Interviewer: The target is a DUF4007 family protein from Cytophagales, possibly a single domain of it: MLSKNAFSMLPSLKYTFSGHDSFQCRLLWLKKGYDYLREGRSFTADDAPVILGVGNNMVRAIKHWLRAFGLVDEATDTPTKLADLIFGGRDADAPFDAFLEDNATLWLLHYQLVKTRFASTYWIIFNEFRKRKIEFTREDYGRFIEQKGREEGFSISPKSIIDDFGVFLKMYHRGIAERGVKTKDREDSFSGILTELNLVHSFPRKTEDGKGEIPVFVITPSDRDDVPADWILYCLLDSPGVGLSVSLETLENDPGMPCAVFAMNRAGLRRKIEQLVSQYDFLTYNDQAGVRELQFREKPADKYKVLRDYYVPANV

The starting design is a 66-residue minibinder: DEEIERLAERAVERYGSDLLYDAIKDYDDPENRISMLAQILEESEPDYPYPTLYRAAQRIHDDLTS

Where do they meet?

Designer: The target offers loops carrying Ser22, Phe23, Arg26 and Gly53 to Gly55, along with helical residues including Trp29, Asn57, Met58, Lys170, Ser189 and Phe190. The binder's first two helices lie against Phe190, the following loop reaches Phe23, and its third helix runs across Met58 and Arg26. Every structure and binding outcome here is a computational prediction, not a measurement.

Interviewer: Take the binder substitutions Ile24Val + Lys25Val. Neither original residue has a steady contact with the target. What happens?

Designer: Binding is predicted to stay about the same, so the starting design remains the running best. The valines make no steady contact either, which probably explains the indifference, although binder Leu20 loses its packing on target Phe190.

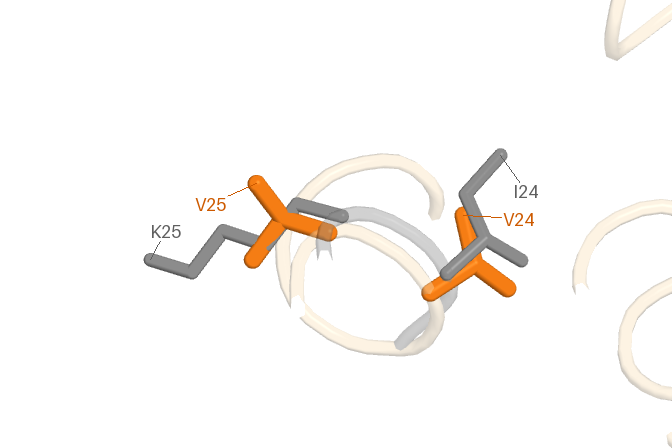
Ile24Val + Lys25Val, with old side chains in gray and new ones in orange; target residues, blue in these close-ups, are too distant to appear. The close-ups each come from a single predicted structure, whose polar contacts are dashed; the text counts only contacts that most of the models share.

Interviewer: What about Ser35Asp + Glu42Thr? In the third helix, Ser35 rests on target Met58 and Glu42 forms a salt bridge with target Lys32.

Designer: The pair is predicted to strengthen binding and becomes the running best. Asp35 still lies against Met58, while Thr42 has no steady partner, so that salt bridge seems dispensable. Elsewhere, binder Asp28 gains a salt bridge with target Lys159, and binder Tyr27 shifts its hydrogen bond from target Ser22 to Gln24. A resettled loop may help, but neither substitution can be credited alone.

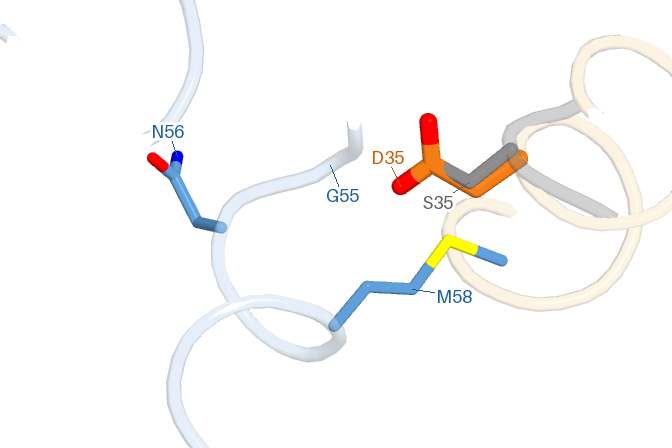
Ser35Asp beside target Gly55, Asn56 and Met58.

Interviewer: Now Tyr27His + His61Val. Tyr27, in the loop, packs against target Ser22, Phe23 and Lys170 and hydrogen-bonds to Gln24 and Lys170. His61, in the fourth helix, has no lasting target contact.

Designer: This is predicted to be helpful, and both substitutions carry forward. His27 keeps a ring against Ser22 and Phe23 but drops the hydrogen bonds, and Val61 stays off the interface. Binder Leu19 picks up target Val181, and binder Asp35 picks up target Gly55. These contacts don't clearly explain the gain.

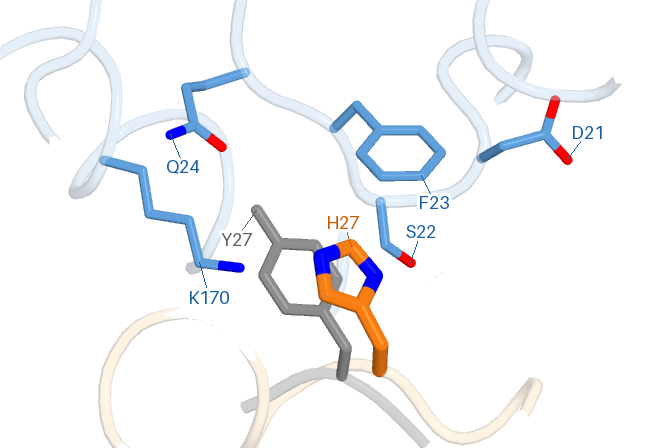
Tyr27His with target Ser22, Phe23, Gln24 and Lys170.

Interviewer: How does Leu19Ala + His27Tyr fare? Leu19, in the second helix, contacts target Ala177, Glu178, Val181 and Phe190, while His27 sits on target Ser22 and Phe23.

Designer: It is predicted to be harmless but no improvement, so the running best stands. Ala19 only grazes Phe190. Tyr27 hydrogen-bonds to the target's Ser22 backbone and Lys170, and binder Tyr15 gains packing and a hydrogen bond with target Ser189. Either those gains offset the lost packing, or Leu19's bulk matters little.

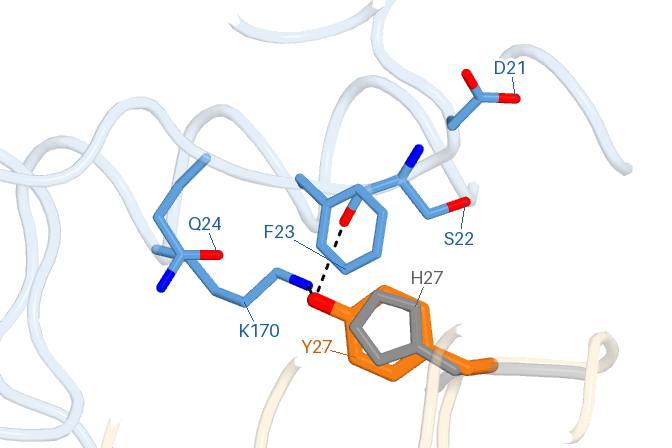
His27Tyr near target Ser22, Phe23 and Lys170.

Interviewer: And Lys25Val + His27Tyr? Lys25 has no regular partner, and His27 has the same ring contacts as before.

Designer: Predicted binding is again essentially unchanged, and neither substitution is kept. Val25 stays clear of the target. Tyr27 packs on target Asp21 and Phe23, this time without hydrogen bonds, and binder Leu19 slips off target Ala177 and Glu178. Both histidine and tyrosine reach Phe23, which may be the main job at position 27.

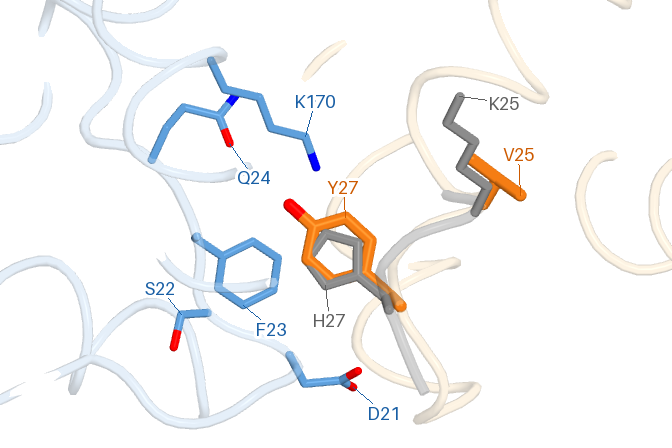
Lys25Val + His27Tyr, with target Asp21, Ser22, Phe23 and Lys170.

Interviewer: Consider His27Tyr + Met36Tyr. Alongside His27's contacts, Met36 in the third helix nestles against target Phe23, Arg26 and Met58.

Designer: That mutant is predicted to weaken binding greatly, and it is dropped. Tyr27 hydrogen-bonds to target Ser22 and Lys170. Tyr36 touches target Phe23 and Phe190 and hydrogen-bonds to Gln24, but leaves Arg26 and Met58. Binder Leu20 loses Phe190, and binder Glu43 loses its hydrogen bond to target Ser189. Since Tyr27 is tolerated in other mutants, suspicion falls on Tyr36: a rigid ring may not fit where flexible methionine does.

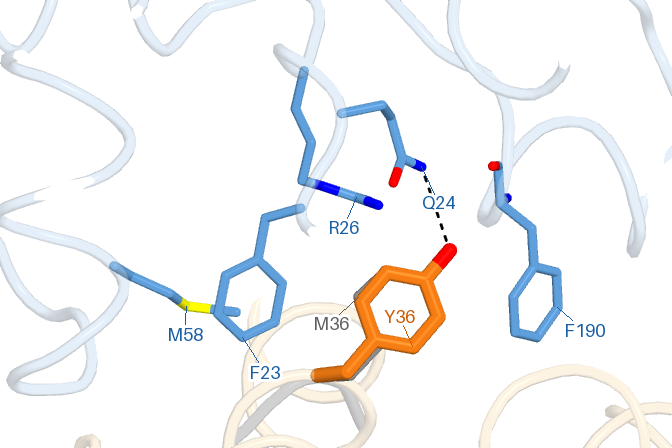
Met36Tyr among target Phe23, Gln24, Arg26, Met58 and Phe190.

Interviewer: What of Asp29Tyr + Gln39Asp? Loop residue Asp29 just brushes target Asn57. Gln39, in the third helix, hydrogen-bonds to the backbone of target Gly53 and packs against Val54 and Met58.

Designer: The prediction is that they are harmful, so the running best stays. Tyr29 finds no steady partner. Asp39 forms a salt bridge with target Arg26 and a hydrogen bond with Trp29, and keeps Met58, but loses Gly53 and Val54. Aspartate is shorter than glutamine and cannot donate a hydrogen bond, which may cost more than the salt bridge returns. Tyr29 could also share the blame.

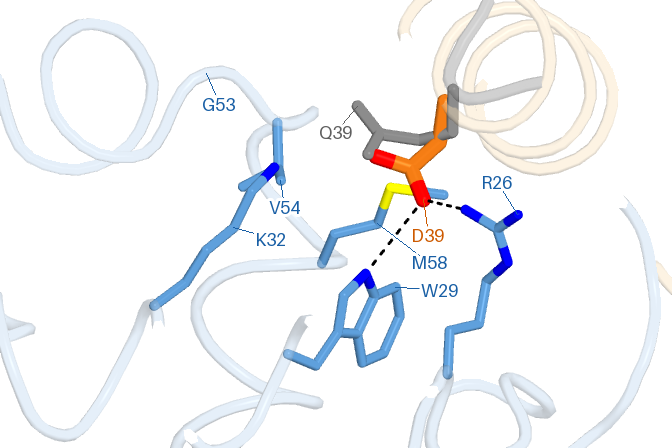
Gln39Asp with target Arg26, Trp29, Gly53, Val54 and Met58.

Interviewer: Next is Asn32Gly + Asp35Phe, both in the third helix. Asn32 packs against target Phe23 and Asn57 and hydrogen-bonds to the latter. Asp35 lies on target Gly55 and Met58.

Designer: A severe weakening of binding is predicted, and the pair is discarded. The mutant has no reliable placement on the target, so new contacts can't be described. Glycine removes Asn32's side chain and tends to destabilize helices, while phenylalanine may crowd a spot that accepts serine or aspartate. Either could be responsible.

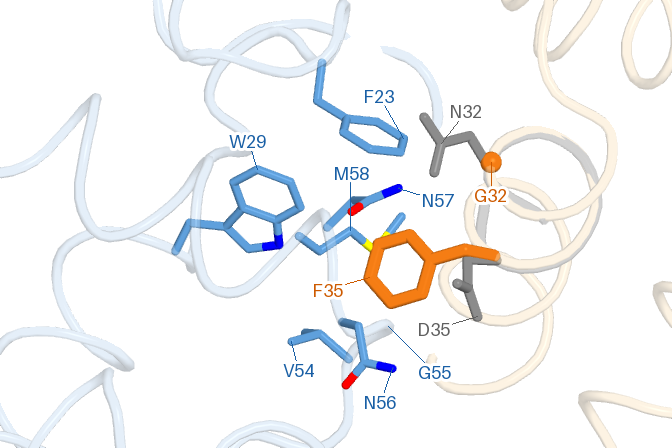
Asn32Gly + Asp35Phe, overlaid on the earlier design's pose near target Phe23, Gly55, Asn57 and Met58.

Interviewer: How about Leu19Phe + Glu43Leu? Leu19 touches target Ala177, Glu178, Val181 and Phe190. Glu43, in the third helix, makes a salt bridge with target Arg26, and both packs on and hydrogen-bonds to Ser189.

Designer: Together they are predicted to be very harmful, and the running best is unchanged. Here too the binding position is uncertain. Leucine can supply neither of Glu43's polar bonds, and phenylalanine may be too bulky at position 19, but the effects can't be separated.

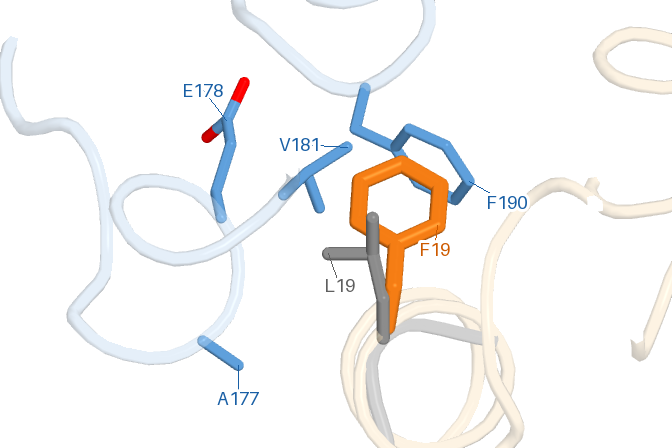
Leu19Phe, overlaid on the earlier design's pose beside target Ala177, Glu178, Val181 and Phe190.

Interviewer: Then Leu20Asn + Asp28Leu. Leu20, in the second helix, leans on target Phe190, and loop residue Asp28 pairs with target Lys159.

Designer: Binding is predicted to weaken sharply, so neither is retained. No convincing bound arrangement emerges. The likely trouble is mismatched chemistry: a polar amide replaces a hydrophobic partner for an aromatic ring, and a hydrocarbon replaces the negative charge facing a lysine.

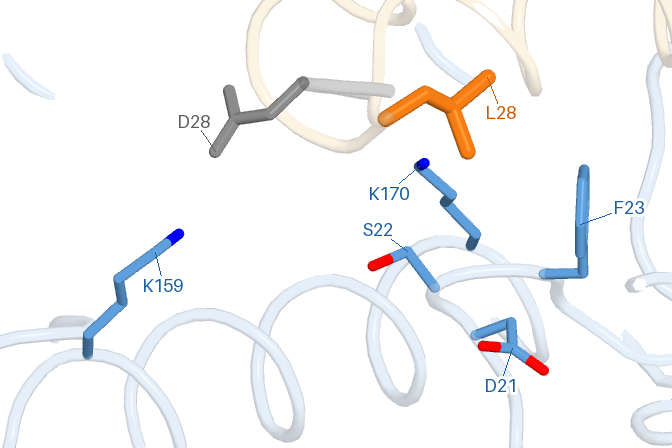
Asp28Leu, overlaid on the earlier design's pose with target Phe23, Lys159 and Lys170.

Interviewer: What happens with Asp26Trp + Tyr50Leu? Asp26, in the loop, forms a salt bridge with target Lys170. Tyr50, in the fourth helix, covers target Gly53.

Designer: This mutant is predicted to weaken binding and is set aside. Trp26 merely skims target Ser22, while Leu50 still reaches Gly53. Binder Asp35 trades packing on target Gly55 for a hydrogen bond to its backbone. Losing the salt bridge is a plausible cause, though the smaller side chain at 50 may contribute.

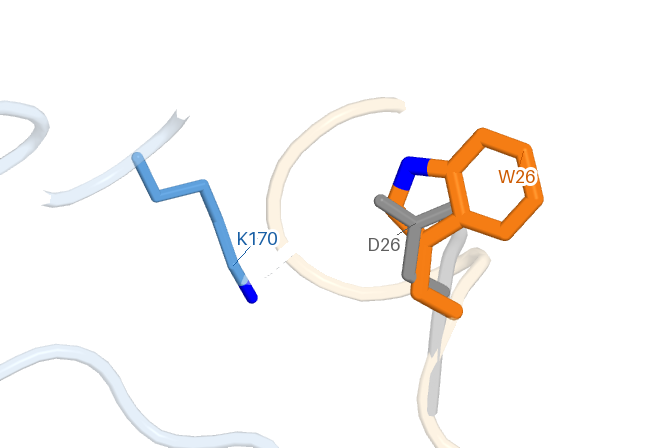
Asp26Trp next to target Lys170.

Interviewer: And Asn32Thr + Gln39Phe? Asn32 engages target Phe23 and Asn57, and Gln39 engages target Gly53, Val54 and Met58.

Designer: They are predicted to do great harm and are not carried forward. The mutant can't be placed on the target with confidence. Threonine is shorter and branched, and phenylalanine cannot replace glutamine's hydrogen bond. Every mutant altering either amide ranks lower, suggesting that their reach and hydrogen bonding matter, although neither is changed alone.

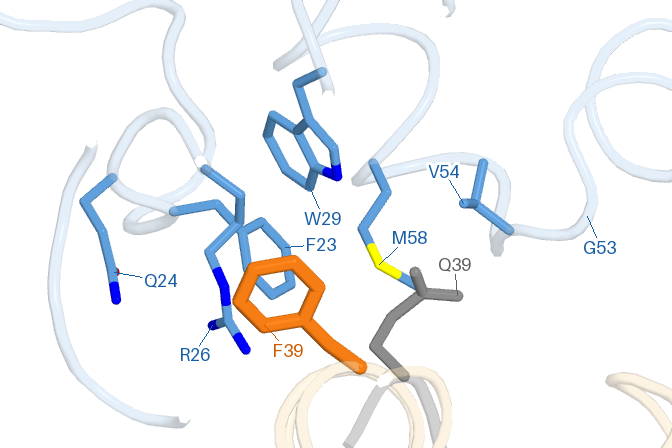
Gln39Phe with target Arg26, Trp29, Gly53, Val54 and Met58.

Interviewer: What about His27Tyr + Tyr54Gln? His27 rests on target Ser22 and Phe23. Binder Tyr54, in the fourth helix, has no steady target contact.

Designer: The combination is predicted to strengthen binding, making it the running best. Tyr27 keeps the ring packing and hydrogen-bonds to the target's Ser22 backbone and Lys170, while Gln54 stays off the interface. Binder Glu31 gains a hydrogen bond to target Asn56, and binder Gln39 packs against target Arg26. Tyr27 brings no net gain in earlier pairings, so Gln54 may help indirectly, but the contacts don't show how.

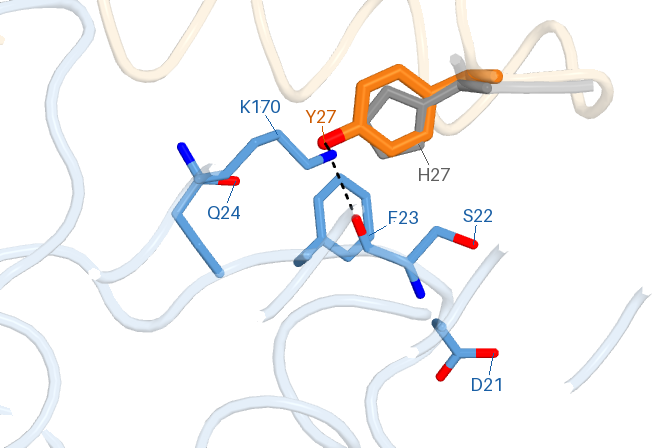
His27Tyr alongside target Ser22, Phe23, Gln24 and Lys170.

Interviewer: Take Tyr15Val + Leu19Ile. Tyr15, in the first helix, packs against target Arg186, Ser189 and Phe190, hydrogen-bonds to Ser189, and bonds to Arg186 through the backbone. Leu19 now touches target Glu178 and Phe190.

Designer: Here binding is predicted to weaken substantially, and the running best holds. Val15 hardly reaches Phe190, Ile19 keeps only Phe190, and binder Leu20 loses that contact. Since alanine at 19 is tolerated in another mutant, losing Tyr15's ring and hydroxyl is the likelier cause, though isoleucine's branching might also fit poorly.

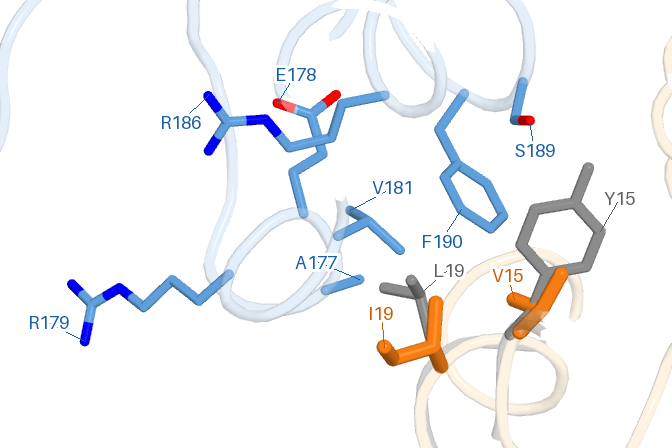
Tyr15Val + Leu19Ile near target Glu178, Arg186, Ser189 and Phe190.

Interviewer: Which design is best overall?

Designer: The one carrying Ser35Asp + Glu42Thr + Tyr54Gln + His61Val, with position 27 back to tyrosine. It is predicted to bind far better than the start, with a confidently modelled interface, although only Asp35 among those changes steadily touches the target.

Its sequence is: DEEIERLAERAVERYGSDLLYDAIKDYDDPENRIDMLAQILTESEPDYPYPTLQRAAQRIVDDLTS

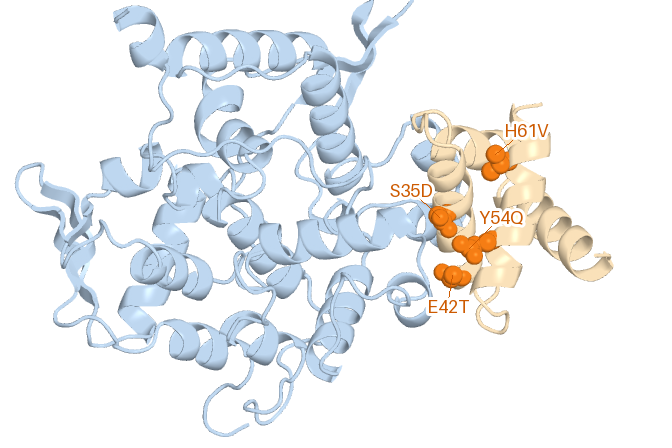
The final complex, with the target pale blue, the binder pale orange and side chains that differ from the start as orange spheres.

Interviewer: So what does this target want from a binder?

Designer: The predictions favor a hydrophobic cluster around target Phe190, built from binder Tyr15, Leu19, Leu20, Ala23 and Ile40, with some room to shrink position 19. Against target Phe23 they favor tyrosine or histidine at binder position 27 and flexible methionine at 36.

The polar contacts appear to need matched partners. Binder Asn32 serves target Asn57, Gln39 serves target Trp29 and the Gly53 backbone, and Glu43 serves target Arg26 and Ser189. Aspartates in the binder's loop suit target Lys159 and Lys170, and position 35 accepts a small polar residue beside target Met58.

Because the substitutions come in pairs, the warnings are inferences: avoid bulky rings at binder positions 35, 36 and 39, avoid shrinking Tyr15 or making position 20 polar, and avoid hydrophobic replacements for Asp26, Asp28 and Glu43.